# Design review: a minibinder against a staphylococcal DUF3310 protein

The target was a DUF3310 domain-containing protein from Staphylococcus.

Target sequence: MRISDLKRNDVIRIFGLEKPTSSLAIVEKTEGINKFNGIYFWAEVETEDGRTILIDDSWDFEKVNEPFTRKVDMQEERDVVNKPKHYTYGDIEVIDYIEQVTKNYKPELAFAIGNAIKYISRANHKNGKEDLDKARWYLERAFEKWED

Starting binder: GPRRRRRRRRRRRRQLRILKEIKRVVKKIEKQLKEILKEAKKGGGNEDIRDNLEFLYYMLRFFLRQVLKLPAKISKDLRKEIRQLMRIIERRLQ

Predicted complex (target, then binder):
Amino acid sequence: MRISDLKRNDVIRIFGLEKPTSSLAIVEKTEGINKFNGIYFWAEVETEDGRTILIDDSWDFEKVNEPFTRKVDMQEERDVVNKPKHYTYGDIEVIDYIEQVTKNYKPELAFAIGNAIKYISRANHKNGKEDLDKARWYLERAFEKWED
Amino acid sequence: GPRRRRRRRRRRRRQLRILKEIKRVVKKIEKQLKEILKEAKKGGGNEDIRDNLEFLYYMLRFFLRQVLKLPAKISKDLRKEIRQLMRIIERRLQ
Repeated sequence: MRISDLKRNDVIRIFGLEKPTSSLAIVEKTEGINKFNGIYFWAEVETEDGRTILIDDSWDFEKVNEPFTRKVDMQEERDVVNKPKHYTYGDIEVIDYIEQVTKNYKPELAFAIGNAIKYISRANHKNGKEDLDKARWYLERAFEKWED
Repeated sequence: GPRRRRRRRRRRRRQLRILKEIKRVVKKIEKQLKEILKEAKKGGGNEDIRDNLEFLYYMLRFFLRQVLKLPAKISKDLRKEIRQLMRIIERRLQ
């Protein structure tokens, strides 16, 4: 079975993920890219223990007709206080903002800019000027590595 | 023809350059992960440790997505390395 056969909400069984058993996962999205001699695909999947992993055609998996409960849905029922979840109304997590910004940068720049955003977003709630100093350091690294 | 061969060589060089850049960043991430885990042994603040681990996990996931766009022949070892680092972080965040 190939990633190109999968779509969001398909439930799969992955073999060899953990000793000695298979694991269920649900497909969150698939992506493909045009390559030299075809299209290469991968899938972002959530495992039954709540982890998000990326798989491709080199993995051993099959589509199954089994129920799957996402970890977010389980935690909503039990843990309403400790961790705010994303609403469709647009609360922004810092990690999601970092991903949006950095997706168009070269690797060295993405890492530096991502760190800078992390420290800027933390400063008022954690280490104050120390976090701003770290953010400044990473911006200087990005400036030094910028290629026109 | 020779035109297609030139295009394949140029694409391959770009792919190897991207791979090299990602490898270098992944090594930086590995060093930072080791420092974070070392600080955790000293009794560092748990919230700072968790935030830093989540950031490194995101960056590794971001680079894995990019590495998956490269031919498996040249990226197989880097894919494995990134997945191993992500697994280390996953165990610590649980």

All structures and binding effects described here were computed, not measured.

## 1. D48I and E54D

Made on the starting design, D48I and E54D left predicted binding about unchanged. Binder Asp48, on helix 2, had formed salt bridges with target Arg122 and Lys126, which isoleucine only grazed. Position 54 stayed marginal. The binder shifted, bringing its Tyr57 against target Gly16 and its Arg61 against target Trp59, which may have offset the loss.

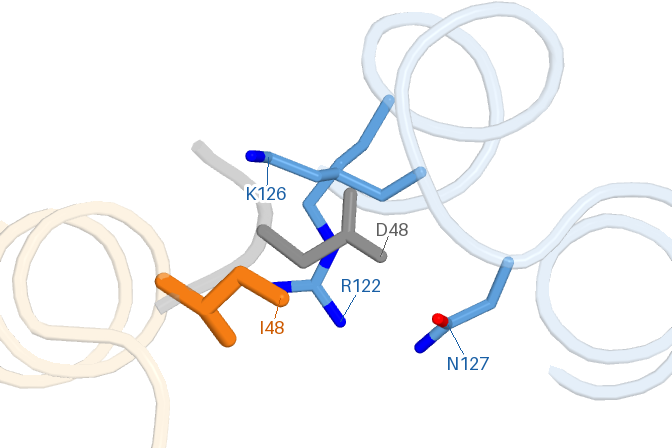
D48I near target Arg122, Lys126 and Asn127, with the old side chain gray, the new one orange and target residues blue. Dashes in these pictures mark polar contacts in a single prediction; the text goes by what most predictions agree on, which may be fewer bonds.

## 2. R8E and D51L

The variant with R8E and D51L scored level with the starting design, which remained the current lead. Binder position 51 traded a salt bridge with target Lys126 for packing against Lys118 and Arg122, whose long side chains offer hydrocarbon surface. Elsewhere on the binder, Arg61 gained a salt bridge and Asp48 lost one, while position 8 stayed outside the interface.

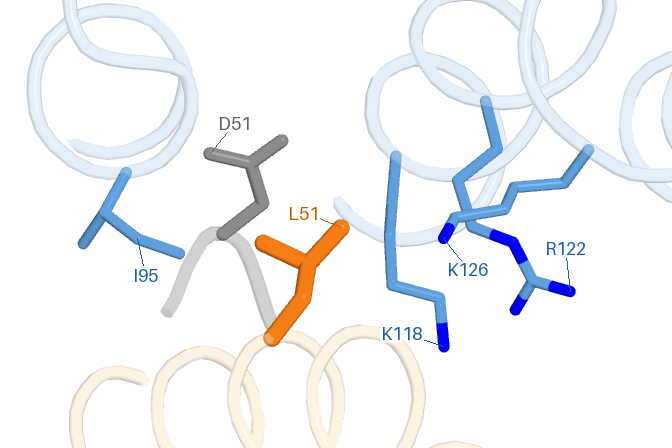
D51L beside target Ile95, Lys118, Arg122 and Lys126.

## 3. F55Y, Y58E and R65Q

Together, F55Y, Y58E and R65Q were predicted to impair binding. Binder Phe55 had sat among target Ile98, Phe111, Gly114, Asn115 and Lys118. Binder Tyr58 had packed against target Ile95 and Glu99, and binder Arg65 had paired with that glutamate. Adding an acid and removing a base near Glu99 was plausibly costly, but the complex could not be modelled reliably enough to tell.

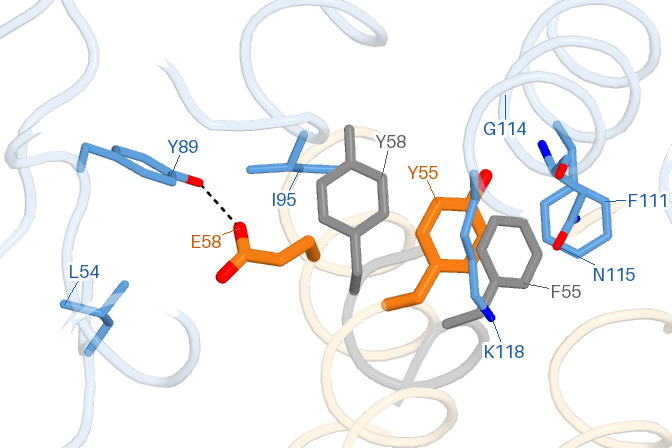
F55Y and Y58E, with target residues including Ile95, Phe111 and Asn115.

## 4. E47N, D48E and R83K

E47N, D48E and R83K were computed to be roughly neutral and were not kept. Binder position 47 lost its salt bridge to target Lys126, while binder Glu48 still paired with target Arg122. Position 83, on helix 3, made no stable contact. The salt bridges from binder positions 47 and 48 to Lys126 therefore seemed dispensable.

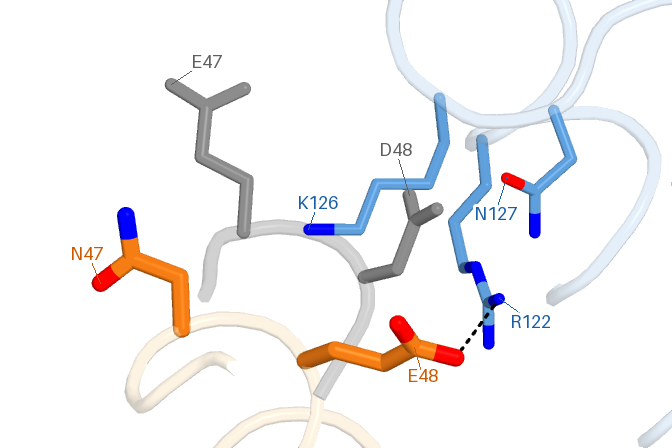
D48E and E47N near target Arg122, Lys126 and Asn127.

## 5. D51L, N52D and E54Q

The combination of D51L, N52D and E54Q was predicted to strengthen binding greatly and became the current lead. Binder Asn52 had hydrogen-bonded to target Lys118 and Arg122. In a shifted pose, aspartate formed salt bridges with both and with Lys126, while binder Asp48 gave up its own. Binder Leu51 packed against target Val94 and Lys118, and binder Gln54 against target Ile95.

Since D51L had brought no evident gain in variant 2, an acid centered in this basic cluster was the likeliest explanation, though no variant isolated it.

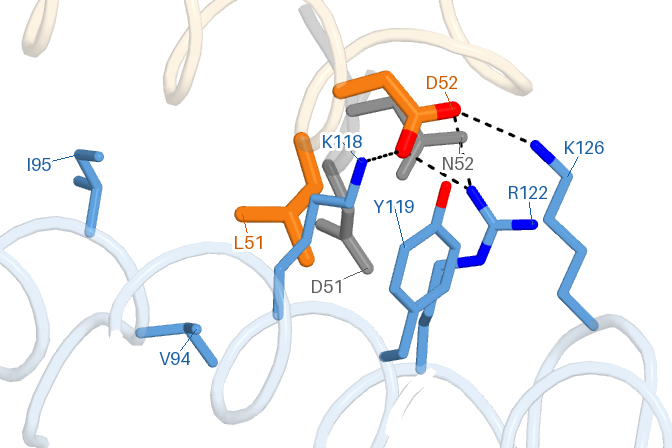
D51L and N52D, with target residues including Val94, Lys118, Arg122 and Lys126.

## 6. V25T, D48N and D52S

With V25T, D48N and D52S, the design scored far below the current lead. Short, neutral serine at binder position 52 lost the salt bridges to the basic cluster, although binder Asn48 still touched target Lys126. On helix 1, Thr25 kept valine's contact with target Phe111 but not those with Pro107 and Glu108. The binder's Arg24 and Lys28 also lost their pairing with Glu108, so both helices may have contributed to the decline.

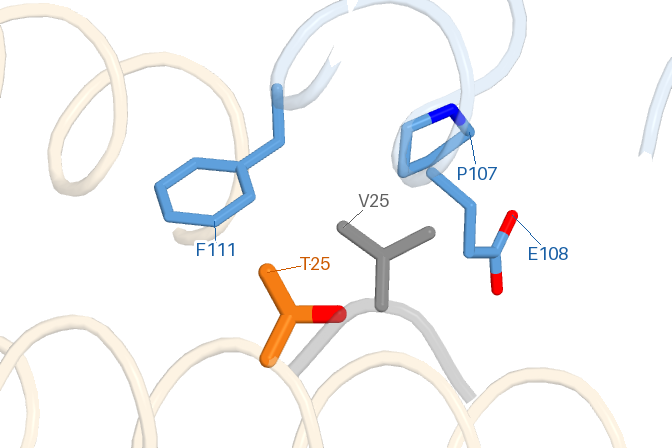
V25T beside target Pro107, Glu108 and Phe111.

## 7. D52Q and F62W

D52Q with F62W was computed to be strongly unfavorable. Binder Trp62 lay against target Lys103, as phenylalanine had, whereas binder Gln52 replaced aspartate's salt bridges with simple packing against target Lys118. Binder Asp48 regained its bridge to target Arg122 without rescuing the design. This suggested that the exact placement of the charge mattered, although tryptophan's bulk could also have hurt.

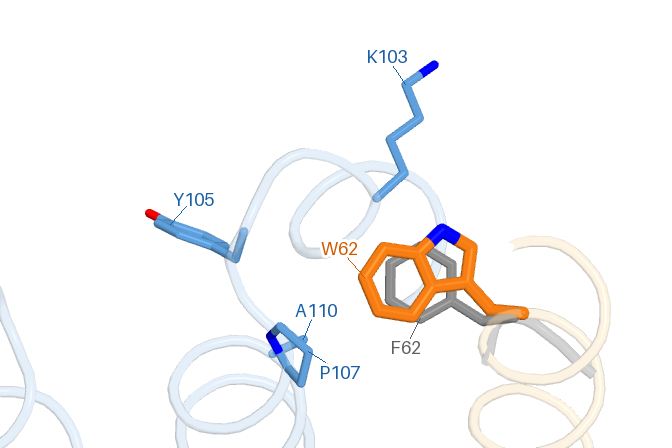
F62W near target Lys103, Tyr105, Pro107 and Ala110, with the old binder laid onto the new pose.

## 8. D52Y, L56N and R83Y

D52Y, L56N and R83Y gave a much poorer predicted binder. No dependable pose emerged, so the new contacts were unknown. Binder Leu56 had only brushed target Phe111, and binder Arg83 had lacked a regular partner, leaving the exchange of Asp52 for a bulky neutral ring as the main suspect.

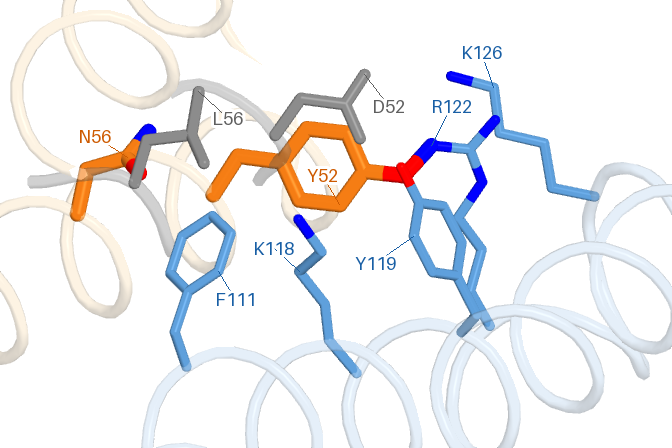
D52Y and L56N, with target residues including Phe111, Lys118, Arg122 and Lys126.

## 9. I18L and R87K

I18L and R87K were predicted to improve binding, and both were carried forward. The pose shifted, and Leu18 on binder helix 1 reached target Pro107, which isoleucine had not steadily touched. Binder position 87 had no lasting contact before or after. Added nonpolar packing around the proline was the simplest reading, but the edits were not tested separately.

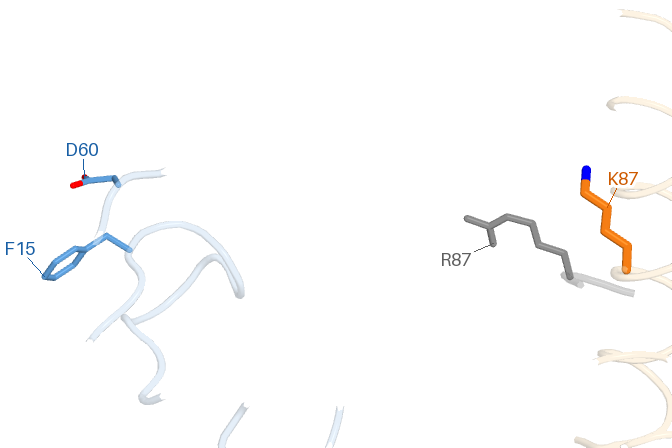
R87K with target Phe15 and Asp60.

## 10. E21A, K28G and Q32N

The edits E21A, K28G and Q32N were predicted to weaken binding sharply. All shortened side chains on binder helix 1. Glu21 had packed against target Pro107 and Glu108 and hydrogen-bonded to the latter's backbone. Binder Lys28 had rested on target Phe111, and binder Gln32 had hydrogen-bonded to target Asn115 and Tyr138. Their replacements scarcely reached the target, and glycine may also have destabilized the helix.

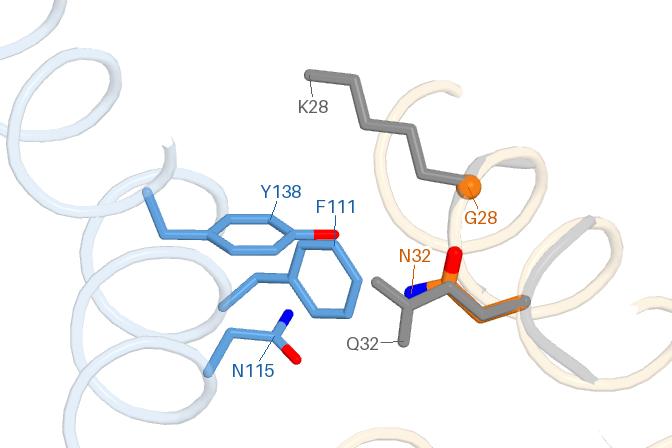
Q32N and K28G near target Phe111, Asn115 and Tyr138, with the old binder laid onto the new pose.

## 11. V25W, Q32L and F55M

A variant carrying V25W, Q32L and F55M scored below the current lead. Binder Trp25 found no partners beyond valine's. Binder Leu32 packed against target Phe111 but could not make glutamine's hydrogen bonds, and binder Met55 lost the phenyl ring's contacts with target Asn115 and Lys118. The binder's Leu18 and Glu21 also slipped off target Pro107, and new packing from helix 2 apparently did not compensate.

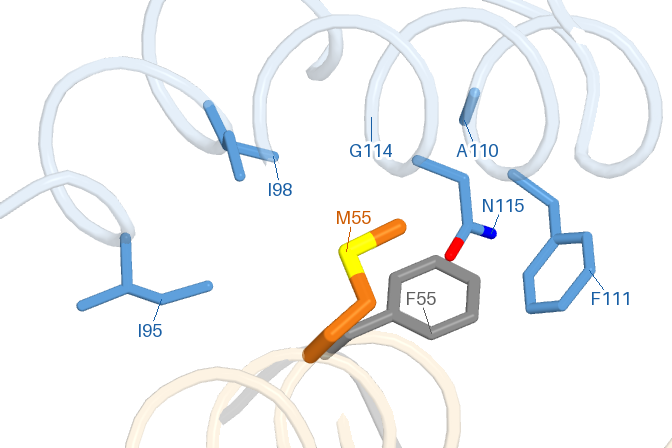
F55M near target Ile98, Phe111, Gly114 and Asn115, with the old binder laid onto the new pose.

## 12. Y57R, R79I and L93G

Y57R, R79I and L93G produced a far better predicted binder, which became the current lead. Binder Arg57 packed against target Leu54, where tyrosine had lacked a stable contact. Positions 79 and 93, in the binder's helix 3 and terminal loop, stayed off the interface.

Unedited binder residues also gained partners: Arg50 paired with target Glu93, Arg61 packed against target Trp42, and Leu64 against target Tyr40. Wider engagement of the target's strands probably helped, but the contacts did not reveal which edit brought it about.

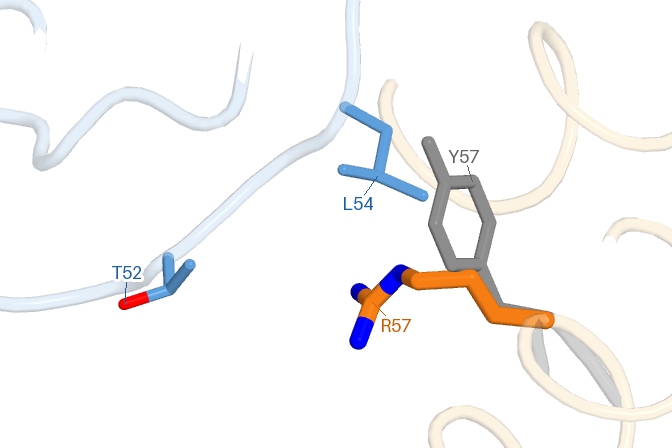
Y57R near target Thr52 and Leu54, with the old binder laid onto the new pose.

## 13. Y58H and L68M

Y58H and L68M were computed to be unfavorable. Binder His58 kept the hydrogen bond to target Thr102 and the contact with Glu99, but lost tyrosine's packing against Ile95 and Ile98. Binder Met68 retained target Tyr40 and gained Ile33, while losing Lys35 and a backbone hydrogen bond with Phe36. Either the smaller, more polar ring or the disturbed loop contact could have been responsible.

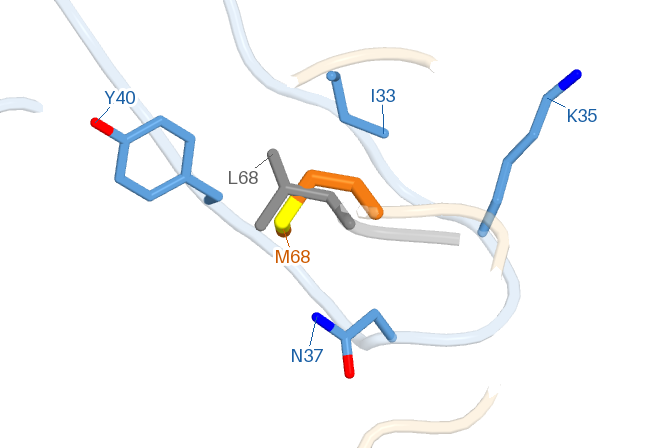
L68M among target Ile33, Lys35, Asn37 and Tyr40.

## 14. K28G, K87R and R91K

K28G, K87R and R91K were predicted to impair binding. Glycine removed binder Lys28's salt bridge to target Glu108 and most of its contact with Phe111. On binder helix 3, which by now touched the target, Arg87 still packed against target Trp59 but lost lysine's hydrogen bond to the Ser58 backbone. Binder Lys91 preserved arginine's contacts with target Gly16, Leu17 and Trp59, making the other two edits likelier causes.

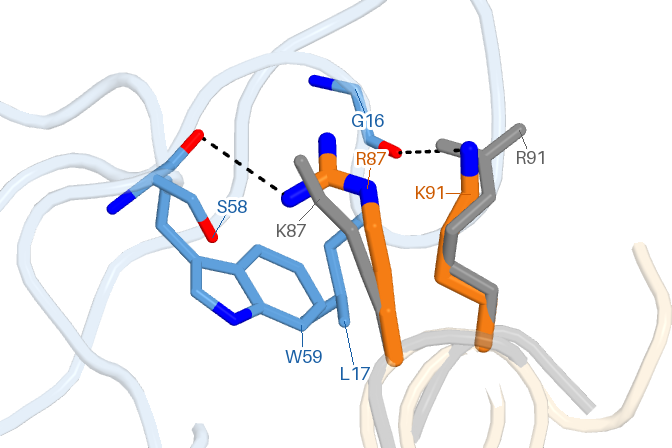
R91K and K87R beside target Gly16, Leu17, Ser58 and Trp59.

## 15. I22Y, L51F and R61E

Combining I22Y, L51F and R61E was predicted to weaken binding greatly. Charge reversal at binder position 61 removed a salt bridge with target Glu31 and packing against Trp42, a plausible source of the loss. Binder Phe51 added contacts with target Tyr87 and Ile95. Binder Tyr22 stayed on target Pro107, but its neighbors Leu18 and Glu21 came away, perhaps through crowding.

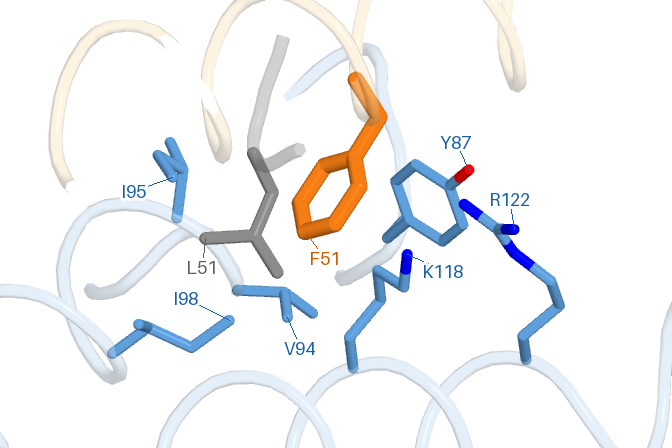
L51F, with target residues including Tyr87, Val94, Ile95 and Lys118.

## 16. F55Y, M59Q and F63E

The variant with F55Y, M59Q and F63E scored far below the current lead. Binder Tyr55 hydrogen-bonded to target Asn115 and the Phe111 backbone but no longer packed against Phe111. Binder Gln59 lost target Ala110, and binder Glu63 hardly reached target Pro107. The new hydrogen bonds apparently could not repay the cost of making this hydrophobic face more polar.

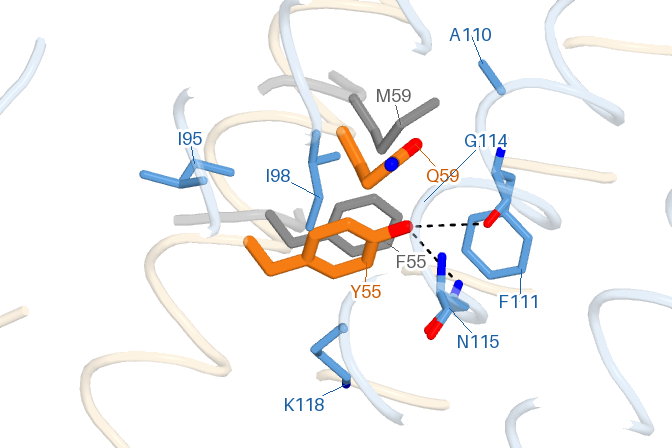
F55Y and M59Q, with target residues including Ala110, Phe111 and Asn115.

## The best design and what the predictions favor

Variant 12 was the best overall and a far better predicted binder than the start. It carried I18L, D51L, N52D, E54Q, Y57R, R79I, R87K and L93G, and its interface was modelled with confidence.

Final sequence: GPRRRRRRRRRRRRQLRLLKEIKRVVKKIEKQLKEILKEAKKGGGNEDIRLDLQFLRYMLRFFLRQVLKLPAKISKDLIKEIRQLMKIIERRGQ

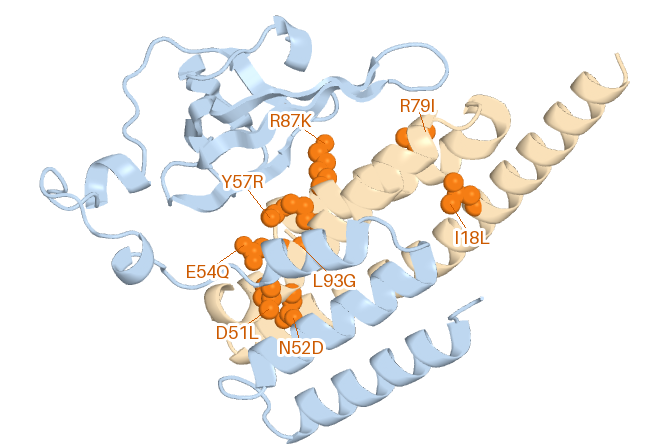
The final complex, with the target pale blue, the binder pale orange and side chains that differ from the start as orange spheres.

Because edits always came in groups, preferences at single positions are inferences. The predictions most consistently favored aspartate at binder position 52, facing target Lys118, Arg122 and Lys126. They also favored a nonpolar binder face of Leu18, Ile22, Val25, Phe55, Met59 and Phe63 over target Pro107, Ala110 and Phe111, with binder Leu51 and Tyr58 covering target Val94, Ile95 and Ile98. At the rim, long polar side chains (binder Glu21, Lys28 and Gln32) reached target Glu108, Asn115 and Tyr138. The binder's Arg57, Arg61, Leu64, Leu68, Lys87 and Arg91 extended the interface across the target's strands and loops.

The predictions argue against neutralizing binder position 52, shortening the helix 1 rim residues, placing an acid at 61, or making 55, 59 and 63 polar. Variants with larger aromatics at binder positions 22, 25, 51 or 62 also fared worse, though always alongside other suspect edits.